User: The target is an HPt domain-containing protein from Eubacteriales.

Target sequence: MQRTDRAAFGISDFYEAVGGDLDEVIDRLEDLDMVKENLLDFSEDTAYAELTENLRKNDSKDAFRAAHTLKGICYTFGIGRLGDSAAAICEELRRGAFPTGEMTERLTKEYDLVIRAIGRLRDGR

Starting minibinder: SIEDYFGSRAARMLIYVWFYVGYKKVERKDKEKGKKIKELLKILKQKDISDKDFEKVYNEILPYVGKYFLELYDKFWN

The two are predicted to dock like this:
Amino acid sequence: MQRTDRAAFGISDFYEAVGGDLDEVIDRLEDLDMVKENLLDFSEDTAYAELTENLRKNDSKDAFRAAHTLKGICYTFGIGRLGDSAAAICEELRRGAFPTGEMTERLTKEYDLVIRAIGRLRDGR
Amino acid sequence: SIEDYFGSRAARMLIYVWFYVGYKKVERKDKEKGKKIKELLKILKQKDISDKDFEKVYNEILPYVGKYFLELYDKFWN
Repeated sequence: MQRTDRAAFGISDFYEAVGGDLDEVIDRLEDLDMVKENLLDFSEDTAYAELTENLRKNDSKDAFRAAHTLKGICYTFGIGRLGDSAAAICEELRRGAFPTGEMTERLTKEYDLVIRAIGRLRDGR
Repeated sequence: SIEDYFGSRAARMLIYVWFYVGYKKVERKDKEKGKKIKELLKILKQKDISDKDFEKVYNEILPYVGKYFLELYDKFWN
């Protein structure tokens, strides 16, 4: 019955929630409808899942590729916190080391933050 | 090289986005070129496109969007 009259959760609220810079994203990508469309598909993007699975399997080559791709996506869309966590893992893999538990824990926390914000963007609330 | 990632769905999405930005900039100056790029982008974004066909369409779009694509690629892929 009674739903509250809540303000809509839009793209500006999304960037506030993830600590990104909407003005930089507008400047870079311009088309916010395109940005929103691709953000809504972010949870179906396989880069995070591939990264975590390949780290579990000790497959450094495929883990590196997944981390590098996730970093590129995040920086392109202005999601710098998650991007930084992916970049750190990418650099460890580049030098032949695996990320520490602390690094993977940070990655998961930052990913969960973004996924929750995307859920709110999808729902409008 | 980004070509090594053409089999990655996530990397394909990123390439699509960078091309799309370039497409909008070209379209503003030349509607006929924009129309051609738009049709190529529809093909590029097909979920079932083979790696070979993705690379072919990628190489067809790249000359049209040139420096706009490369600016984003250089900034965010390294």

Every structure and binding outcome discussed here is computed rather than measured.

With A10K, does the binder hold the target more firmly?

Advisor: No, the predicted hold is weaker. Ala10, in binder helix 2, only grazes target Asp45, Ala47, Thr69 and Ile73, while lysine rests against Asp45 and Ile73. It forms no salt bridge, so its charge may be poorly compensated beside the nonpolar Ile73. The starting design remains the template, the best design so far.

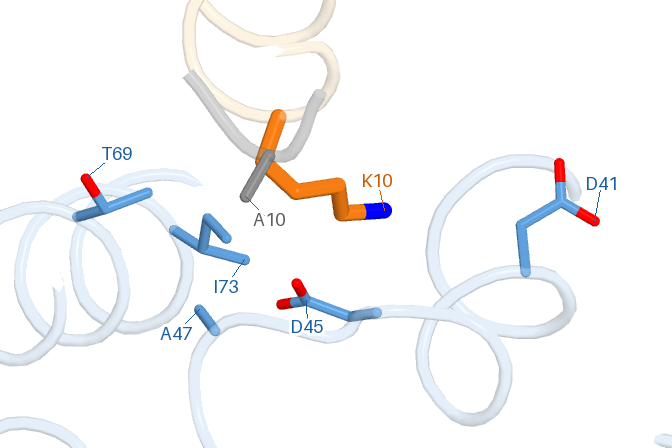
A10K near target Asp45 and Ile73, with the old side chain gray, the new one orange and target residues blue. In every panel, a dashed line is a polar contact in that particular model; the discussion ignores those that don't recur across predictions.

User: How does Y16W change the binder's engagement with the target?

Advisor: It strengthens predicted engagement. Tyr16 in helix 2 has no consistent partner, whereas the larger tryptophan reaches target Met34. Covering that nonpolar side chain may outweigh two lost contacts: binder Met13 with target Asn38, and binder Asn78 with target Lys71. Y16W joins the template.

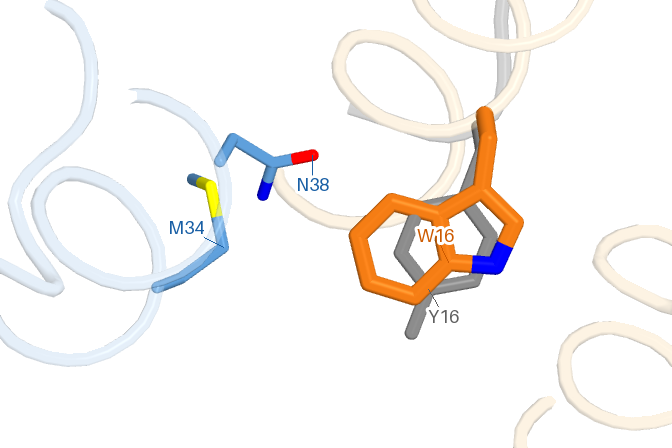
Y16W with target Met34 and Asn38.

User: Should I expect A11Y to leave binding intact, or change it?

Advisor: Expect a change for the worse. Ala11 in helix 2 just brushes target Thr69. Tyrosine lies against it, and binder Met13 regains target Asn38, so the contacts do not explain the decline. Ala11 stays.

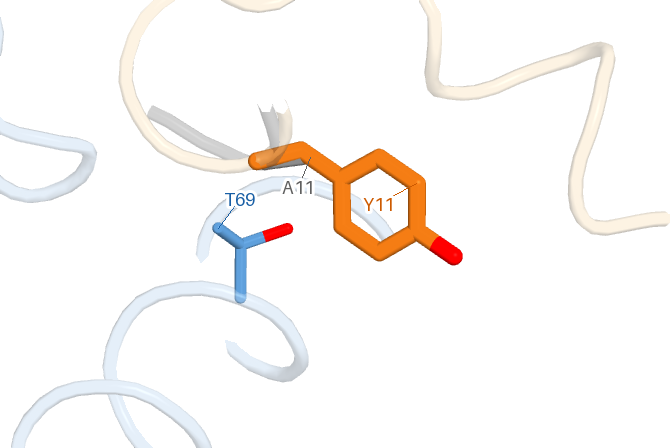
A11Y with target Thr69.

User: Does E60K give the binder a firmer hold?

Advisor: No, the modelled hold is about as firm as before. Neither side chain at this helix 4 position engages the target consistently, although binder Asn78 recovers its backbone hydrogen bond to target Lys71. The template keeps Glu60.

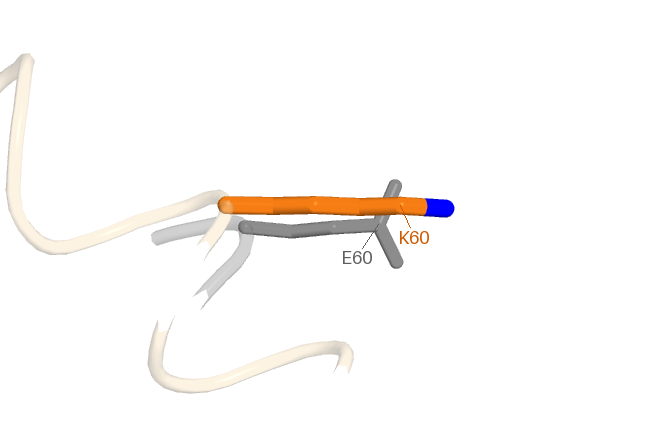
E60K, with no target residue near enough to show.

User: What does S8T do to engagement?

Advisor: It weakens it in the predictions. Ser8, in a binder loop, lightly touches target Glu50, and threonine loses that touch. Binder Tyr5 also loses a hydrogen bond to target His68, while binder Asp4 gains a backbone one to target Arg65. The branched threonine may suit the loop less well, and Ser8 is retained.

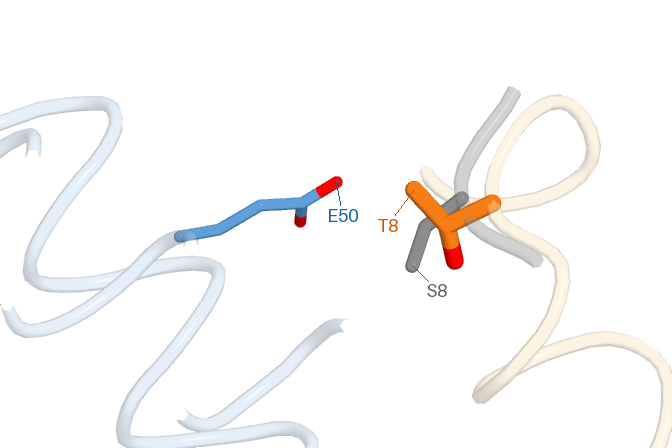
S8T with target Glu50.

User: Does A10W leave binding intact, or alter it?

Advisor: Predicted binding stays intact. In the template, Ala10 sits against target Ala47, and tryptophan adds Asp41, Phe42, Asp45 and Ile73. Other contacts rearrange, with binder Tyr5 and Trp77 losing hydrogen bonds to target His68 and binder Asn78 gaining one, so gains and losses may cancel. Bulk alone therefore seems unlikely to be lysine's problem here. Ala10 stays.

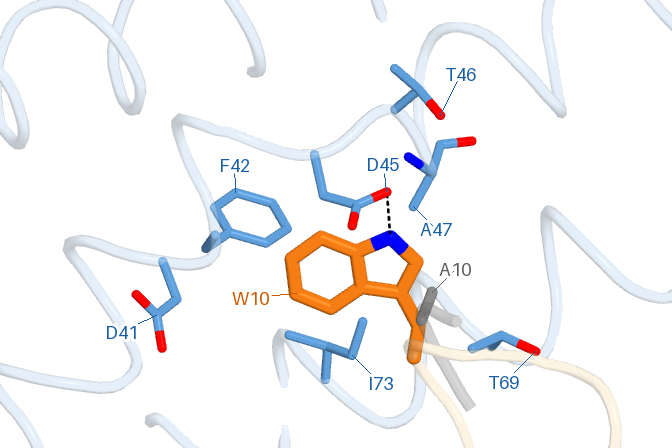
A10W with target Asp41, Phe42, Asp45, Ala47 and Ile73.

User: Does the V21L mutant hold on more firmly?

Advisor: No, less firmly, by prediction. Both residues at this helix 2 position meet target Leu29. Binder Asn78 regains its bond to target Lys71, but binder Leu72 loses target Arg28, suggesting that the longer side chain disturbs neighboring packing. Val21 is kept.

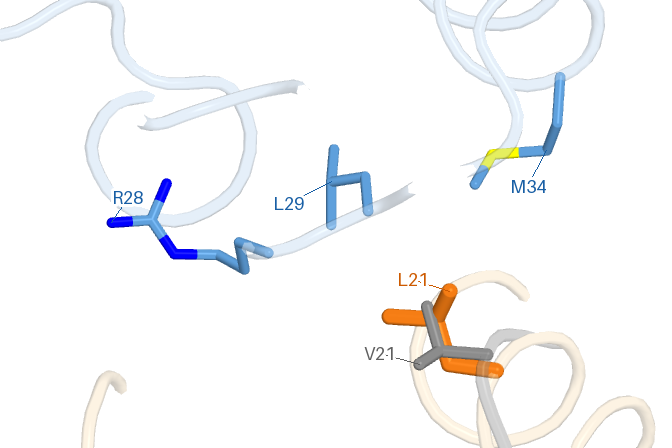
V21L with target Arg28, Leu29 and Met34.

User: How does V17I affect engagement?

Advisor: Computed engagement weakens. Val17 in helix 2 nestles against target Met34 and Phe77, and isoleucine keeps both while adding Asn38. Among other shifts, binder Met13 moves from target Phe77 to Phe42, and binder Tyr5 loses its hydrogen bond to target His68. The extra methyl group may crowd an already filled site, so the template keeps Val17.

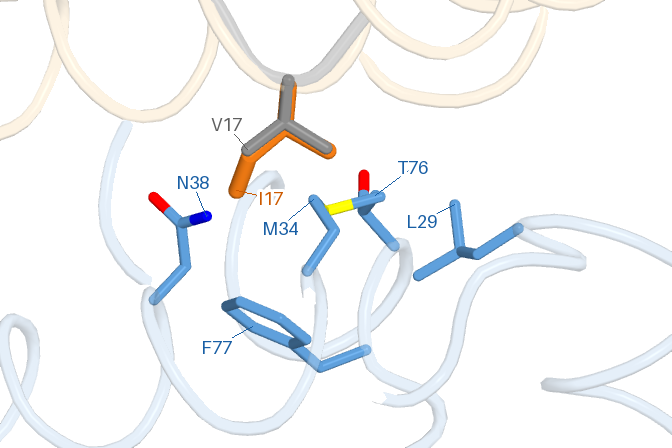
V17I with target Met34, Asn38 and Phe77.

User: Should I expect K24Y to change binding?

Advisor: No, expect it to stay intact. Lys24 in helix 2 has no lasting target contact, while tyrosine leans on target Glu30 and Asp31. An aromatic ring probably gains little against these acidic loop residues. The mutation is not carried forward.

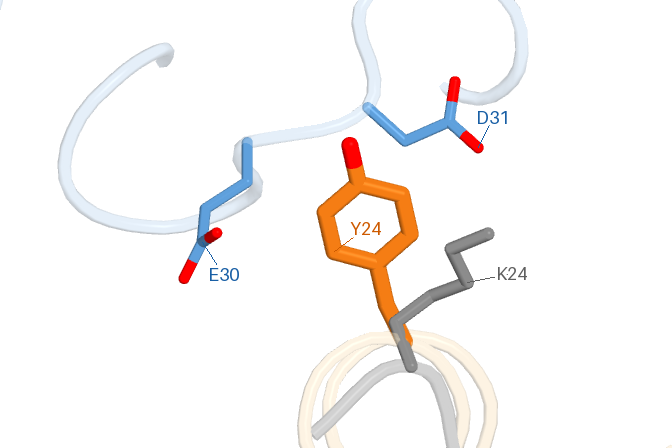
K24Y with target Glu30 and Asp31.

User: Is the hold any firmer with K52E?

Advisor: No, it is predicted to be about the same. Neither lysine nor glutamate at this helix 4 position has a regular target partner, which probably explains why reversing the charge matters little. Lys52 stays.

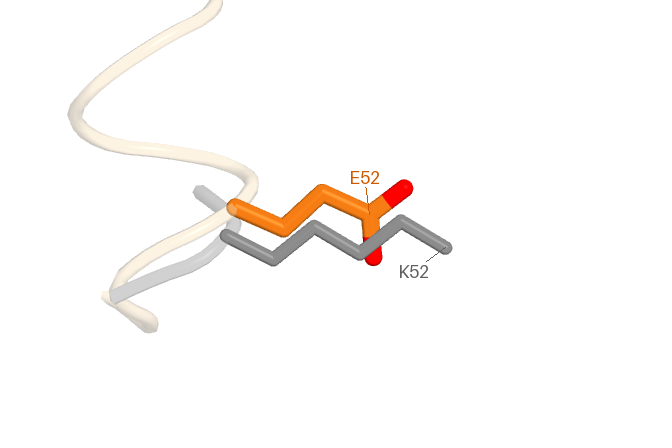
K52E, with no target residue close enough to draw.

User: How does M13F change engagement?

Advisor: It leaves modelled engagement essentially unchanged. Met13 in helix 2 lies against target Ile73 and Phe77, and phenylalanine keeps both and adds Asn38. Either nonpolar side chain seems to cover this patch adequately. The template retains Met13.

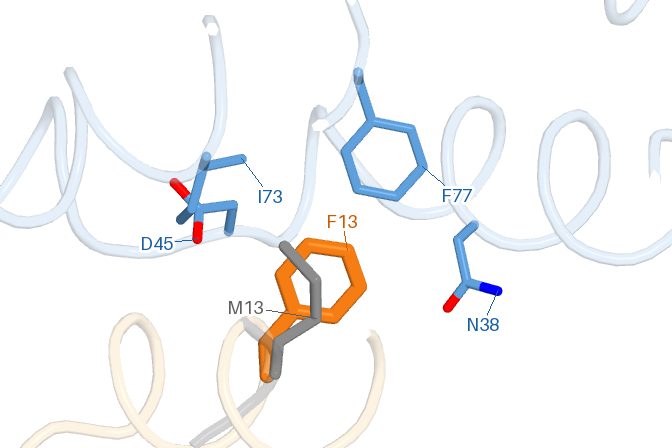
M13F with target Asn38, Ile73 and Phe77.

User: Does D4E preserve binding, or change it?

Advisor: It preserves predicted binding. Asp4 in helix 1 forms a salt bridge with target Arg65, and so does glutamate. The negative charge appears to matter more than the length of the side chain. Asp4 stays.

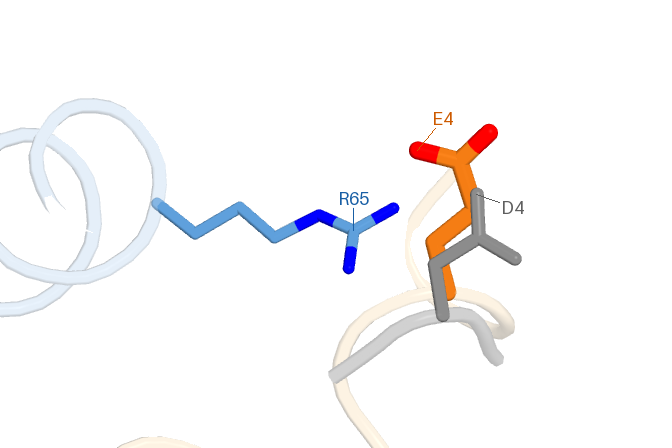
D4E with target Arg65.

User: Does the binder grip more firmly with L14R?

Advisor: No, the predicted grip is far weaker. Leu14 in helix 2 fits against target Gly72, Ile73 and Thr76, but arginine keeps only Gly72. Binder Phe76 also loses target Thr76, and binder Trp77 loses target Thr69. Placing a charge on this largely nonpolar surface probably costs much more than new contacts at binder Ala10 and Met13 return. Leu14 is kept.

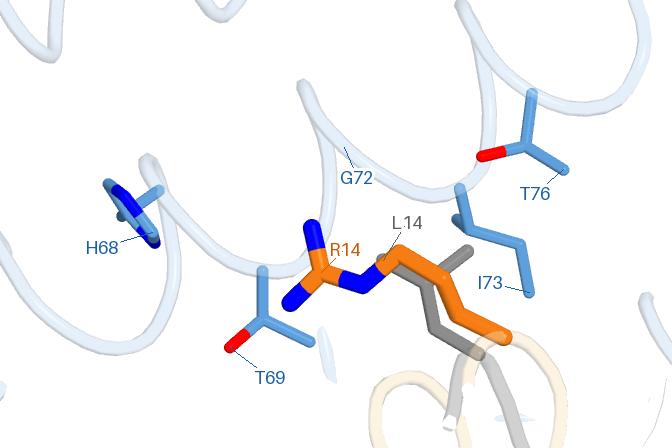
L14R with target Gly72, Ile73 and Thr76.

User: What does L14F do to engagement?

Advisor: It weakens computed engagement. Phenylalanine keeps target Gly72 and Ile73 but gives up Thr76. Despite some gains along helix 2, binder Phe76 also loses Thr76, and binder Leu72 loses target Arg28. Together with the arginine mutant, this suggests the site needs leucine's shape as well as its nonpolar character. Leu14 stays.

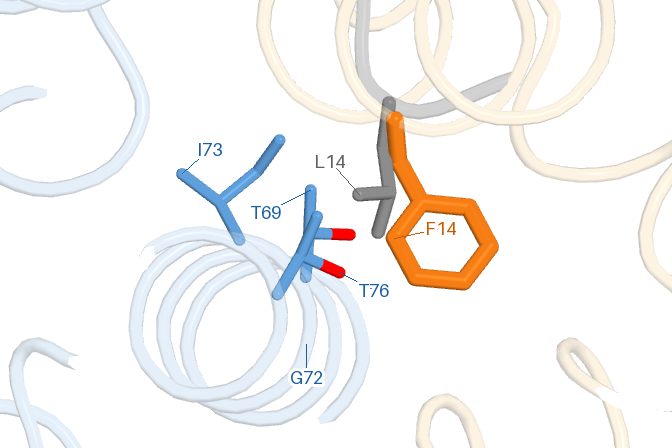
L14F with target Gly72, Ile73 and Thr76.

User: Should I expect R9V to leave binding intact?

Advisor: Yes, predicted binding is about the same. Arg9 in helix 2 only skims target Thr46, and valine has no stable partner, so that touch seems dispensable. The hydrogen bonds of binder Asp4 and Tyr5 shift just as in S8T, so those shifts alone probably do not explain that mutant's decline. Arg9 remains.

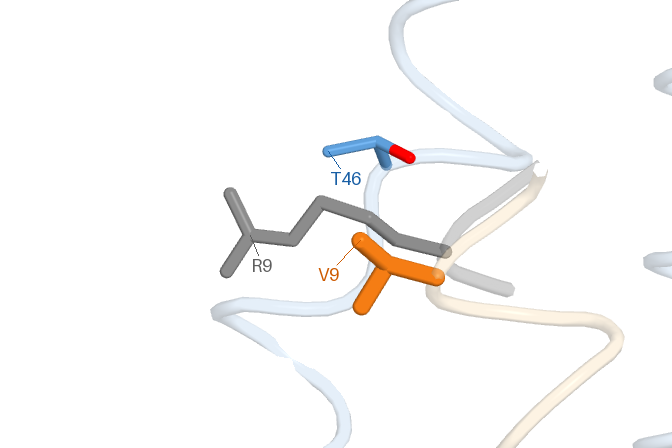
R9V with target Thr46.

User: Does W18Q make the hold firmer?

Advisor: No, the modelled hold loosens. Trp18 in helix 2 hydrogen bonds to target Thr76, which glutamine hardly reaches, and binder Trp77 loses target Thr69. Glutamine can also donate hydrogen bonds, but the rigid indole ring probably positions its donor better. The template keeps Trp18.

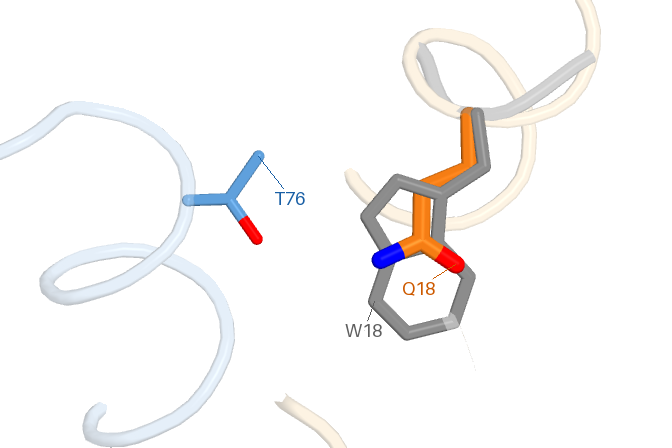
W18Q with target Thr76.

User: How does L72F change engagement?

Advisor: It strengthens predicted engagement. Leu72 in helix 4 rests on target Arg28, while phenylalanine spans both Arg28 and Leu29. Binder Asp4, Tyr5 and Asn78 gain contacts with target Arg65, His68 and Lys71, respectively, though binder Trp77 loses target Thr69. A flat ring plausibly suits both the arginine and the nonpolar leucine. L72F joins the template.

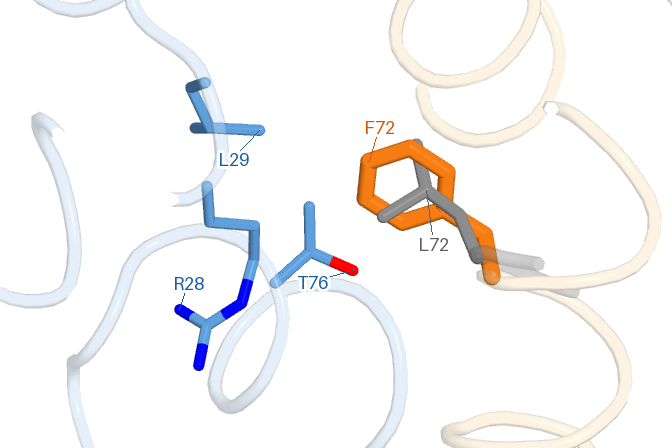
L72F with target Arg28, Leu29 and Thr76.

User: Which design is best overall?

Advisor: The one carrying Y16W and L72F, which is predicted to bind far better than the starting design, with a confidently modelled interface.

Final sequence: SIEDYFGSRAARMLIWVWFYVGYKKVERKDKEKGKKIKELLKILKQKDISDKDFEKVYNEILPYVGKYFLEFYDKFWN

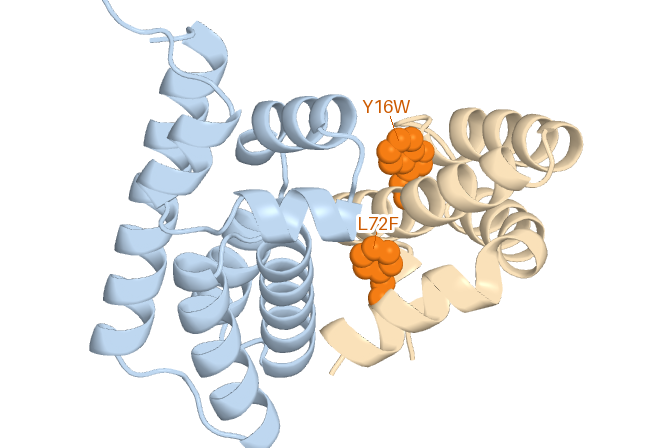
The whole final complex, with the target pale blue, the binder pale orange and the side chains from Y16W and L72F as orange spheres.

User: What does this target want from a binder?

Advisor: The predictions favor a closely fitted nonpolar face on binder helix 2. That means leucine at 14 against target Gly72, Ile73 and Thr76, methionine or phenylalanine at 13 against Ile73 and Phe77, and compact valines at 17 and 21 against Met34, Phe77 and Leu29.

Around that face, they favor aromatic residues. Binder Trp18 hydrogen bonds to target Thr76, and binder Phe72 covers target Arg28 and Leu29. Binder Trp16 also helps, though its contact with target Met34 does not persist in the final model.

An acidic residue at binder position 4 pairs with target Arg65. Other modelled contacts are untested by mutation, including binder Tyr5 and Trp77 with target His68, binder Tyr20 with target Asp31, binder Lys25 and Arg28 with target Glu30, and binder Phe76 with target Tyr75.

The predictions disfavor arginine at binder position 14 most of all. They also weigh against phenylalanine there, enlarging either valine, threonine at 8, lysine at 10, tyrosine at 11 and glutamine at 18. Extra contact alone is not enough, and added bulk seems to pay only where it reaches nonpolar target surface while preserving the fit of helix 2.